Client: How does a binder cover exposed hydrophobic side chains while also suiting the charged residues around them? That is the problem at this site on a BMC domain-containing protein from Lutispora.

Target: MAGGALGLIEVVGLTTALAALDAACKNADVRLVGCEKVIGVDKAISITIEIAGQVAAVQSSVEAGEIAAKKVGKVIAVHVIPRPHEELEQIFMKFEEKYNQILLDNKIEEEK

Starting minibinder: SEEEMLEELAEMAEALAKDLEESGGNKKFIESLRALAEIIKEAKENGPDDEEVDELLQDFFAIAELVMKAQ

Modelled complex:
Amino acid sequence: MAGGALGLIEVVGLTTALAALDAACKNADVRLVGCEKVIGVDKAISITIEIAGQVAAVQSSVEAGEIAAKKVGKVIAVHVIPRPHEELEQIFMKFEEKYNQILLDNKIEEEK
Amino acid sequence: SEEEMLEELAEMAEALAKDLEESGGNKKFIESLRALAEIIKEAKENGPDDEEVDELLQDFFAIAELVMKAQ
């Protein structure tokens, strides 16, 4: 089996993005590795959810996420992009740092 | 607007924490979501730049994904 893939699900709105993520992460063995926002001229918010894993898992999860998101709001685009495993591991590590930083900040507030 | 999005994001974090608490979920996830909601509210009052808004958004979805997988 070749390396993994990156899946992108671009949607309109926070609630739509959450619905996409919920379905995608429960469908197959994939991990969230990023999200990005764009605020358009009409102030609508576009959210891209980025997931990663093995190619077959990402393909299945992107499809599940798209279906769920369409029930809640608008899906702008979906993509599945093959990626080397080492590249995905670096992306995973960067995303985990954000979670750990939240926990550290919480402990700092408690010490005050 | 970004302020309205941050308000919605904080409300989503609080709602998820409450749902998790009522279902007997992981206490660390509950604490993280409530701390994040407070951080988002403080950031909203201080006028955060785009980078700060992106980080808060990423933090929320990162925690949400962990919660969803723990079920």

Consultant: The binder's first and third helices lie against target Leu14, Leu18 and Leu21, with target Lys37 and Lys98 nearby. All structures and outcomes here are computed, not measured.

Client: The first mutant is E31H. Binder Glu31, in helix 2, sits near target Glu110.

Consultant: The modelled interface improves, making this the current lead. His31 hydrogen-bonds to target Glu109, and removing the repulsion between two acids probably helps.

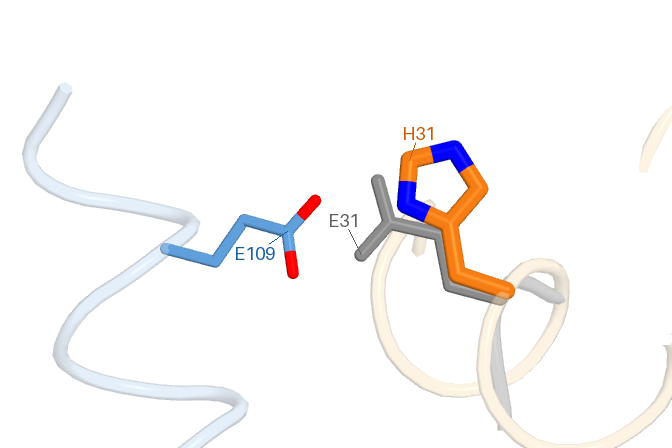
E31H near target Glu109, with the old binder overlaid on the new pose: old side chain gray, new orange, target blue. The close-ups each come from a single predicted structure, whose polar contacts are dashed; the text follows the consensus of the predictions, so the two can differ.

Client: What about M5F/V53Y? Binder Met5, in helix 1, touches target Leu14, Lys37 and Ile45; binder Val53, in helix 3, also meets Lys37.

Consultant: A large predicted loss. Phe5 trades target Lys37 for Ile47, Tyr53 stays on Lys37, and helix 3 loses hydrogen bonds. The rings may displace the binder, though neither can be blamed alone.

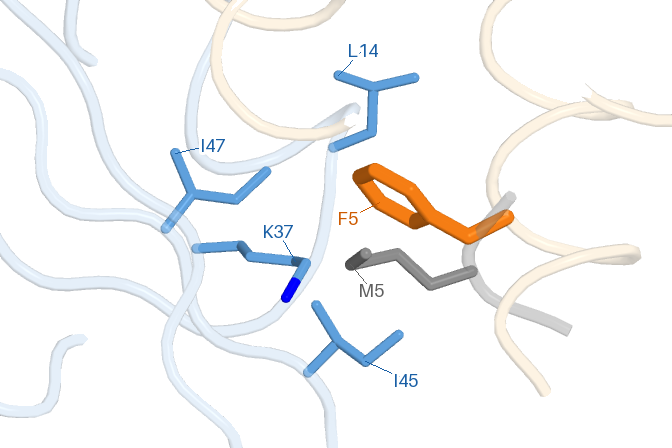
M5F with target Leu14, Lys37, Ile45 and Ile47.

Client: And E55D? Binder Glu55, in helix 3, rests against target Lys98 and forms a salt bridge with it.

Consultant: Predicted binding holds level, so Glu55 stays. The shorter acid keeps the bridge, which apparently suffices.

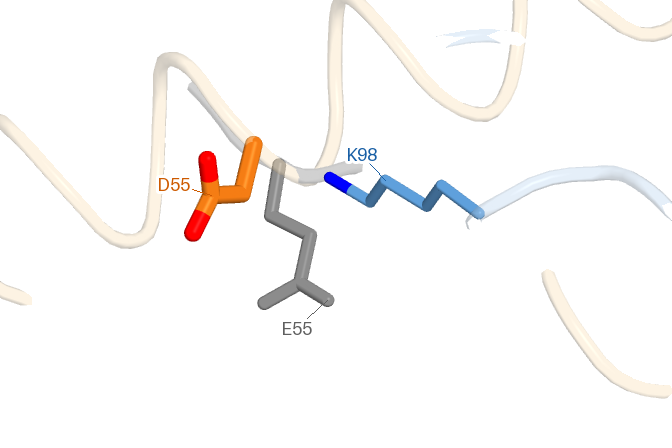
E55D beside target Lys98.

Client: In M12A/D54Q, the binder's old Met12 covers target Leu14 and Leu18, while its Asp54 engages both the charge and backbone of target Lys37.

Consultant: The pair is predicted to destabilize the complex. Ala12 only grazes Leu14; Gln54 hydrogen-bonds to the target backbone at Cys35 and Lys37 but forms no salt bridge. Lost burial, lost charge or both could matter.

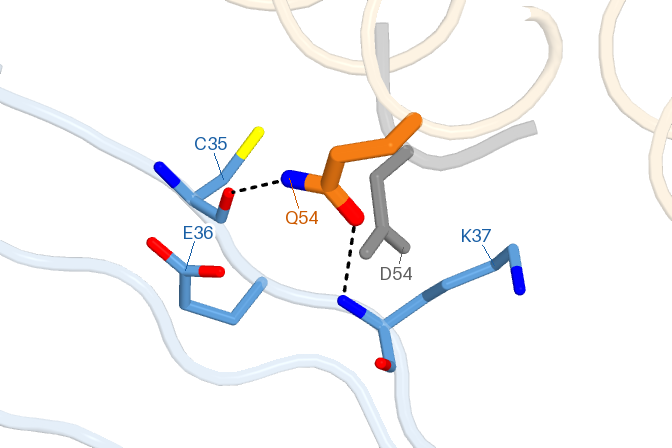
D54Q with target Cys35, Glu36 and Lys37.

Client: How about Q58R/D59Q, in helix 3? Binder Gln58 touches target Cys35, Phe95 and Tyr99, and both old residues hydrogen-bond to Tyr99.

Consultant: This mutant is more likely to bind, by the model, and becomes the current lead. Arg58 keeps those contacts, adding a salt bridge to target Glu36 and a hydrogen bond to the Cys35 backbone. Gln59 lies against target Tyr99 and Ile102. Arginine's reach and charge plausibly help, but the edits share the credit.

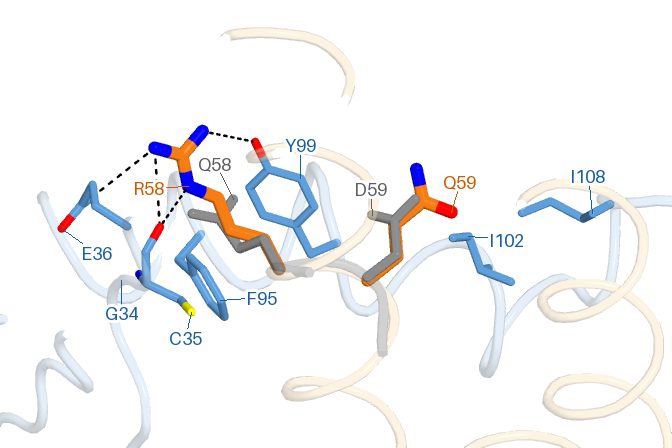
Q58R/D59Q with target Cys35, Glu36, Phe95, Tyr99 and Ile102.

Client: What does L66I do? Binder Leu66 contacts target Leu103.

Consultant: The prediction hardly moves, and leucine is retained. Ile66 merely brushes Leu103, suggesting that this contact contributes little.

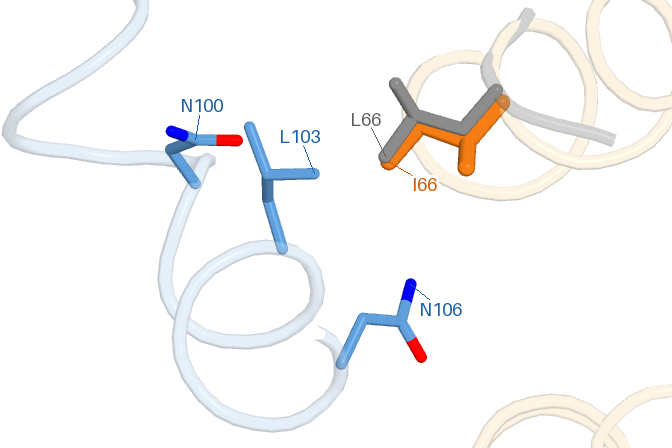
L66I near target Asn100, Leu103 and Asn106.

Client: And L36M? Binder Leu36, in helix 2, has no lasting target contact.

Consultant: Neither a predicted gain nor a loss, so it is not adopted. The methionine also stays off the target, which probably explains why.

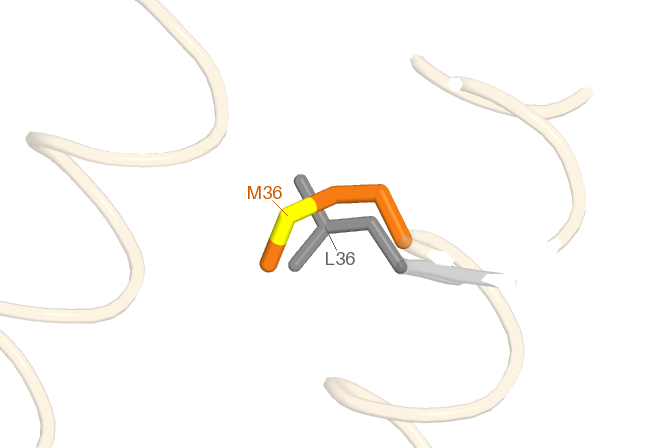
L36M, with no target residue close enough to draw.

Client: R58W replaces the binder arginine that links target Cys35, Glu36, Phe95 and Tyr99.

Consultant: The modelled interface deteriorates. Tryptophan spreads across target Leu32 through Cys35, plus Phe95, Lys98 and Tyr99, but lacks arginine's salt bridge and hydrogen bonds. Broader packing seems a poor substitute for them.

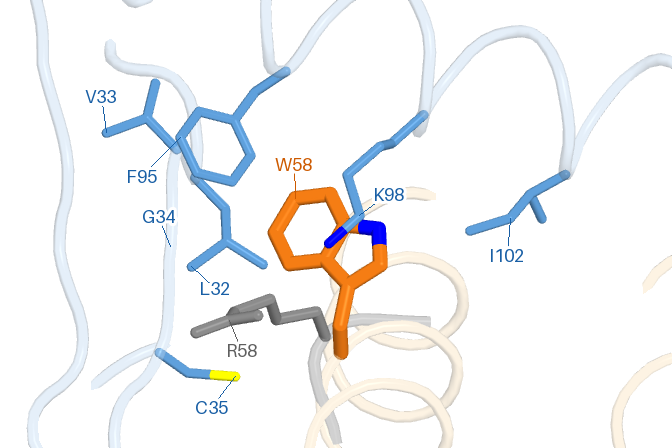
R58W with target Leu32, Cys35, Phe95 and Lys98.

Client: D54P/R58S changes that same arginine along with binder Asp54, which meets target Glu36 and pairs with Lys37.

Consultant: It is predicted to diminish binding sharply. Pro54 keeps no stable contact, and Ser58 scarcely reaches target Cys35 and Phe95. Both positions lose their salt bridges, and proline may also distort helix 3.

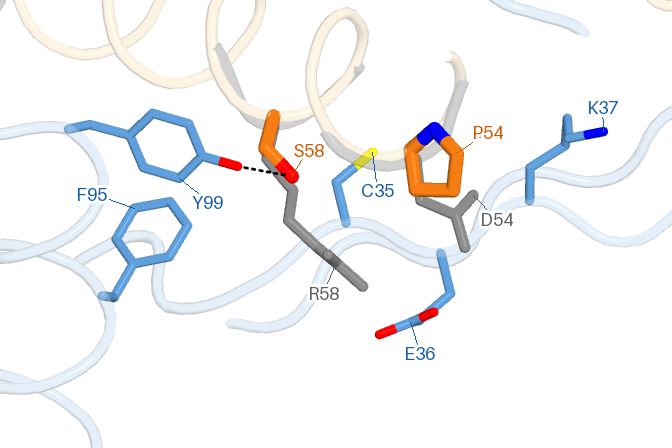
D54P/R58S with target Cys35, Glu36, Lys37 and Phe95.

Client: What of H31R? In the current lead, binder His31 no longer holds a target partner.

Consultant: The model finds it about as likely to bind, so histidine remains. The arginine only skims target Asn106, Glu109 and Glu110. Perhaps simply not being acidic is what counts here.

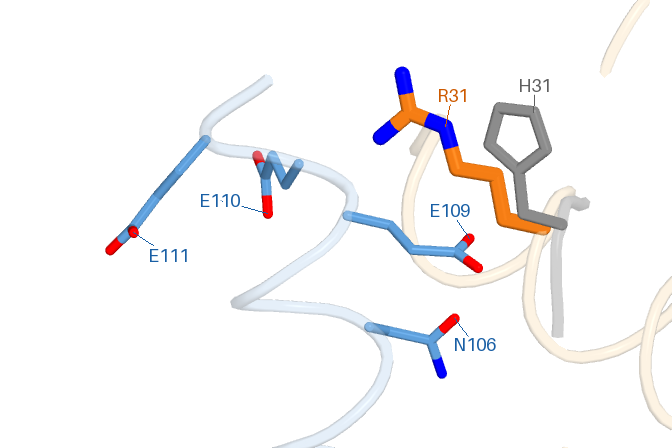
H31R near target Asn106, Glu109, Glu110 and Glu111.

Client: And L57M? Binder Leu57, in helix 3, sits against target Lys37 and Ile47.

Consultant: A predicted gain, carried forward as the current lead. Met57 leaves Ile47 and spans target Leu14, Cys35, Glu36 and Lys37. Its flexible, unbranched chain may fit better between the target's helix and strand.

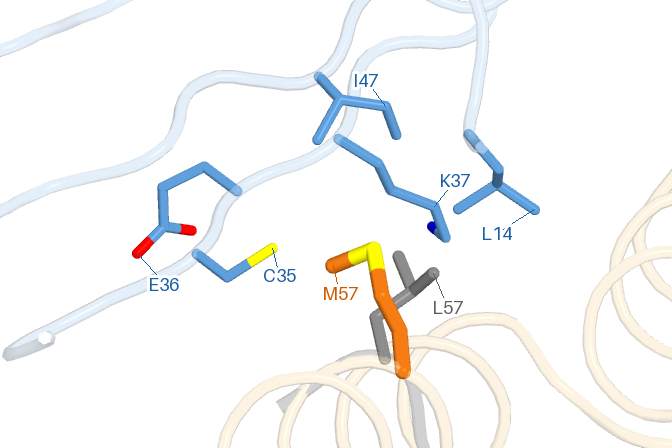
L57M with target Leu14, Cys35, Glu36, Lys37 and Ile47.

Client: Then E55A? Binder Glu55 now pairs with target Lys98 and both touches and hydrogen-bonds to Tyr99.

Consultant: By the model, this is less likely to bind. Alanine reaches neither partner, and binder Arg58 also loses target Tyr99. The acid may organize a small polar network.

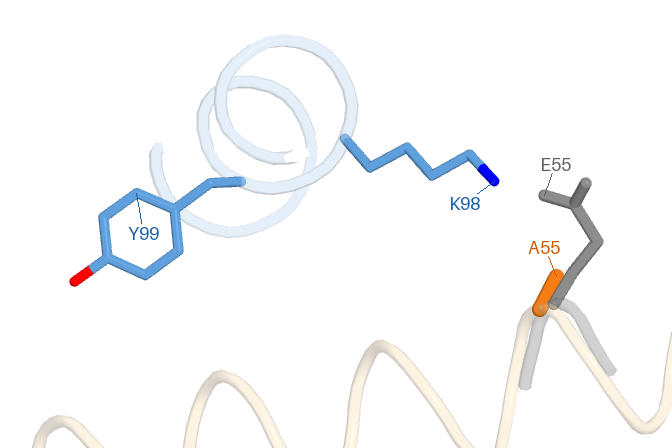
E55A beside target Lys98 and Tyr99.

Client: R58F/A62Y alters the binder's Arg58, partner of target Glu36, and its Ala62. Both lie on target Phe95 and Tyr99.

Consultant: Together they are predicted to destabilize the complex. Phe58 covers target Leu32 through Cys35, Phe95 and Tyr99 without polar bonds, while Tyr62 retains only Tyr99. This echoes the tryptophan mutant, although crowding at binder position 62 could contribute.

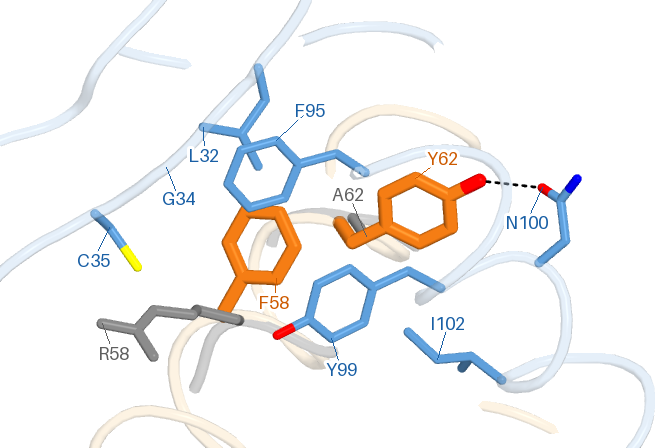
R58F/A62Y with target Leu32, Cys35, Phe95 and Tyr99.

Client: What happens with L9D? Binder Leu9, in helix 1, leans on target Leu14.

Consultant: The predicted loss is large, and the model finds no reliable placement, so new contacts cannot be read. Burying a charge against leucine is probably costly.

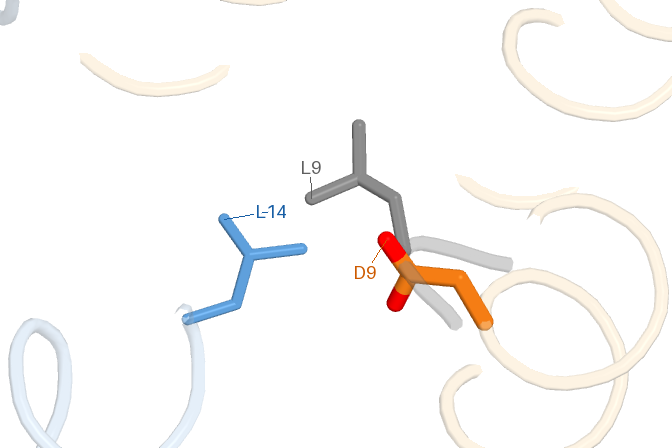
L9D overlaid on the earlier design's pose, beside target Leu14.

Client: And L9N, at that same contact with target Leu14?

Consultant: The modelled interface deteriorates, though less severely. Asn9 still touches Leu14, but even a neutral polar group likely pays for shedding water there.

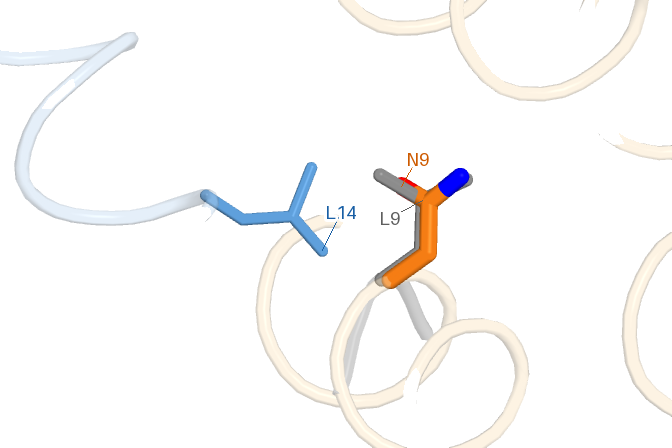
L9N beside target Leu14.

Client: How does M5F/R58E fare? Binder Met5 touches target Leu14, Lys37 and Ile45; binder Arg58 bonds to target Cys35, Glu36 and Tyr99.

Consultant: It is predicted to diminish binding. Phe5 keeps methionine's partners. Glu58 holds the Cys35 backbone but gives up Glu36 and Tyr99, pairing instead with target Lys98, which binder Glu55 loses. The acids may compete, though the ring's effect is not isolated.

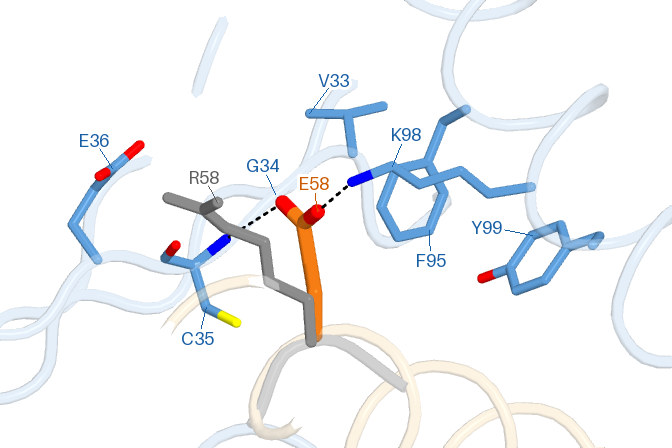
R58E with target Cys35, Glu36, Phe95, Lys98 and Tyr99.

Client: What about E55D in the current lead, where binder Glu55 engages both target Lys98 and Tyr99?

Consultant: The modelled interface is about as good, and Glu55 is kept. Asp55 loses the salt bridge but still touches and hydrogen-bonds to Tyr99. Holding either partner may be enough.

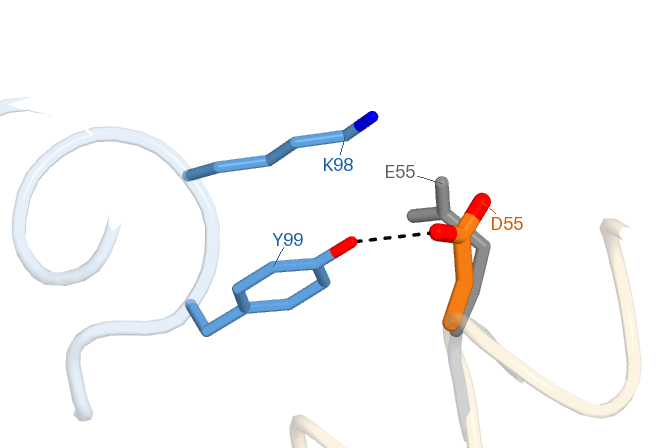
E55D beside target Lys98 and Tyr99.

Client: Which design is best overall?

Consultant: E31H/L57M/Q58R/D59Q, which the model finds far more likely to bind than the start, with a confidently predicted interface.

Its sequence: SEEEMLEELAEMAEALAKDLEESGGNKKFIHSLRALAEIIKEAKENGPDDEEVDELMRQFFAIAELVMKAQ

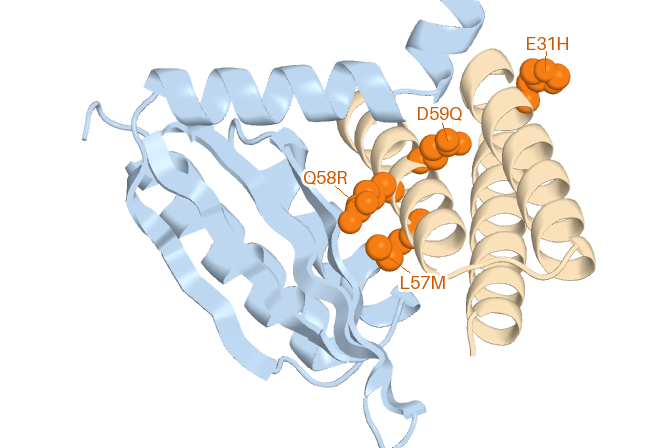
The final complex, target pale blue and binder pale orange, with side chains changed from the start as orange spheres.

Client: So what does this target want from a binder?

Consultant: The predictions favor a hydrophobic center: binder Met5, Leu9, Met12 and Met57 around target Leu14. Binder Phe61 and Met68 cover target Leu18 and Leu21, though no edit tests them.

Beside that center, they favor matched polar groups on the binder: an acid at 54 for target Lys37, either acid at 55 for target Lys98 or Tyr99, and arginine at 58 for target Glu36, Tyr99 and the Cys35 backbone, alongside glutamine at 59. Histidine or arginine suits binder position 31, near the target's acidic tail.

They disfavor polar residues at binder position 9, alanine at 55 and tryptophan at 58. Other replacements of Arg58, rings at 5, 53 or 62, alanine at 12, and glutamine or proline at 54 also look risky, but that evidence comes only from paired edits.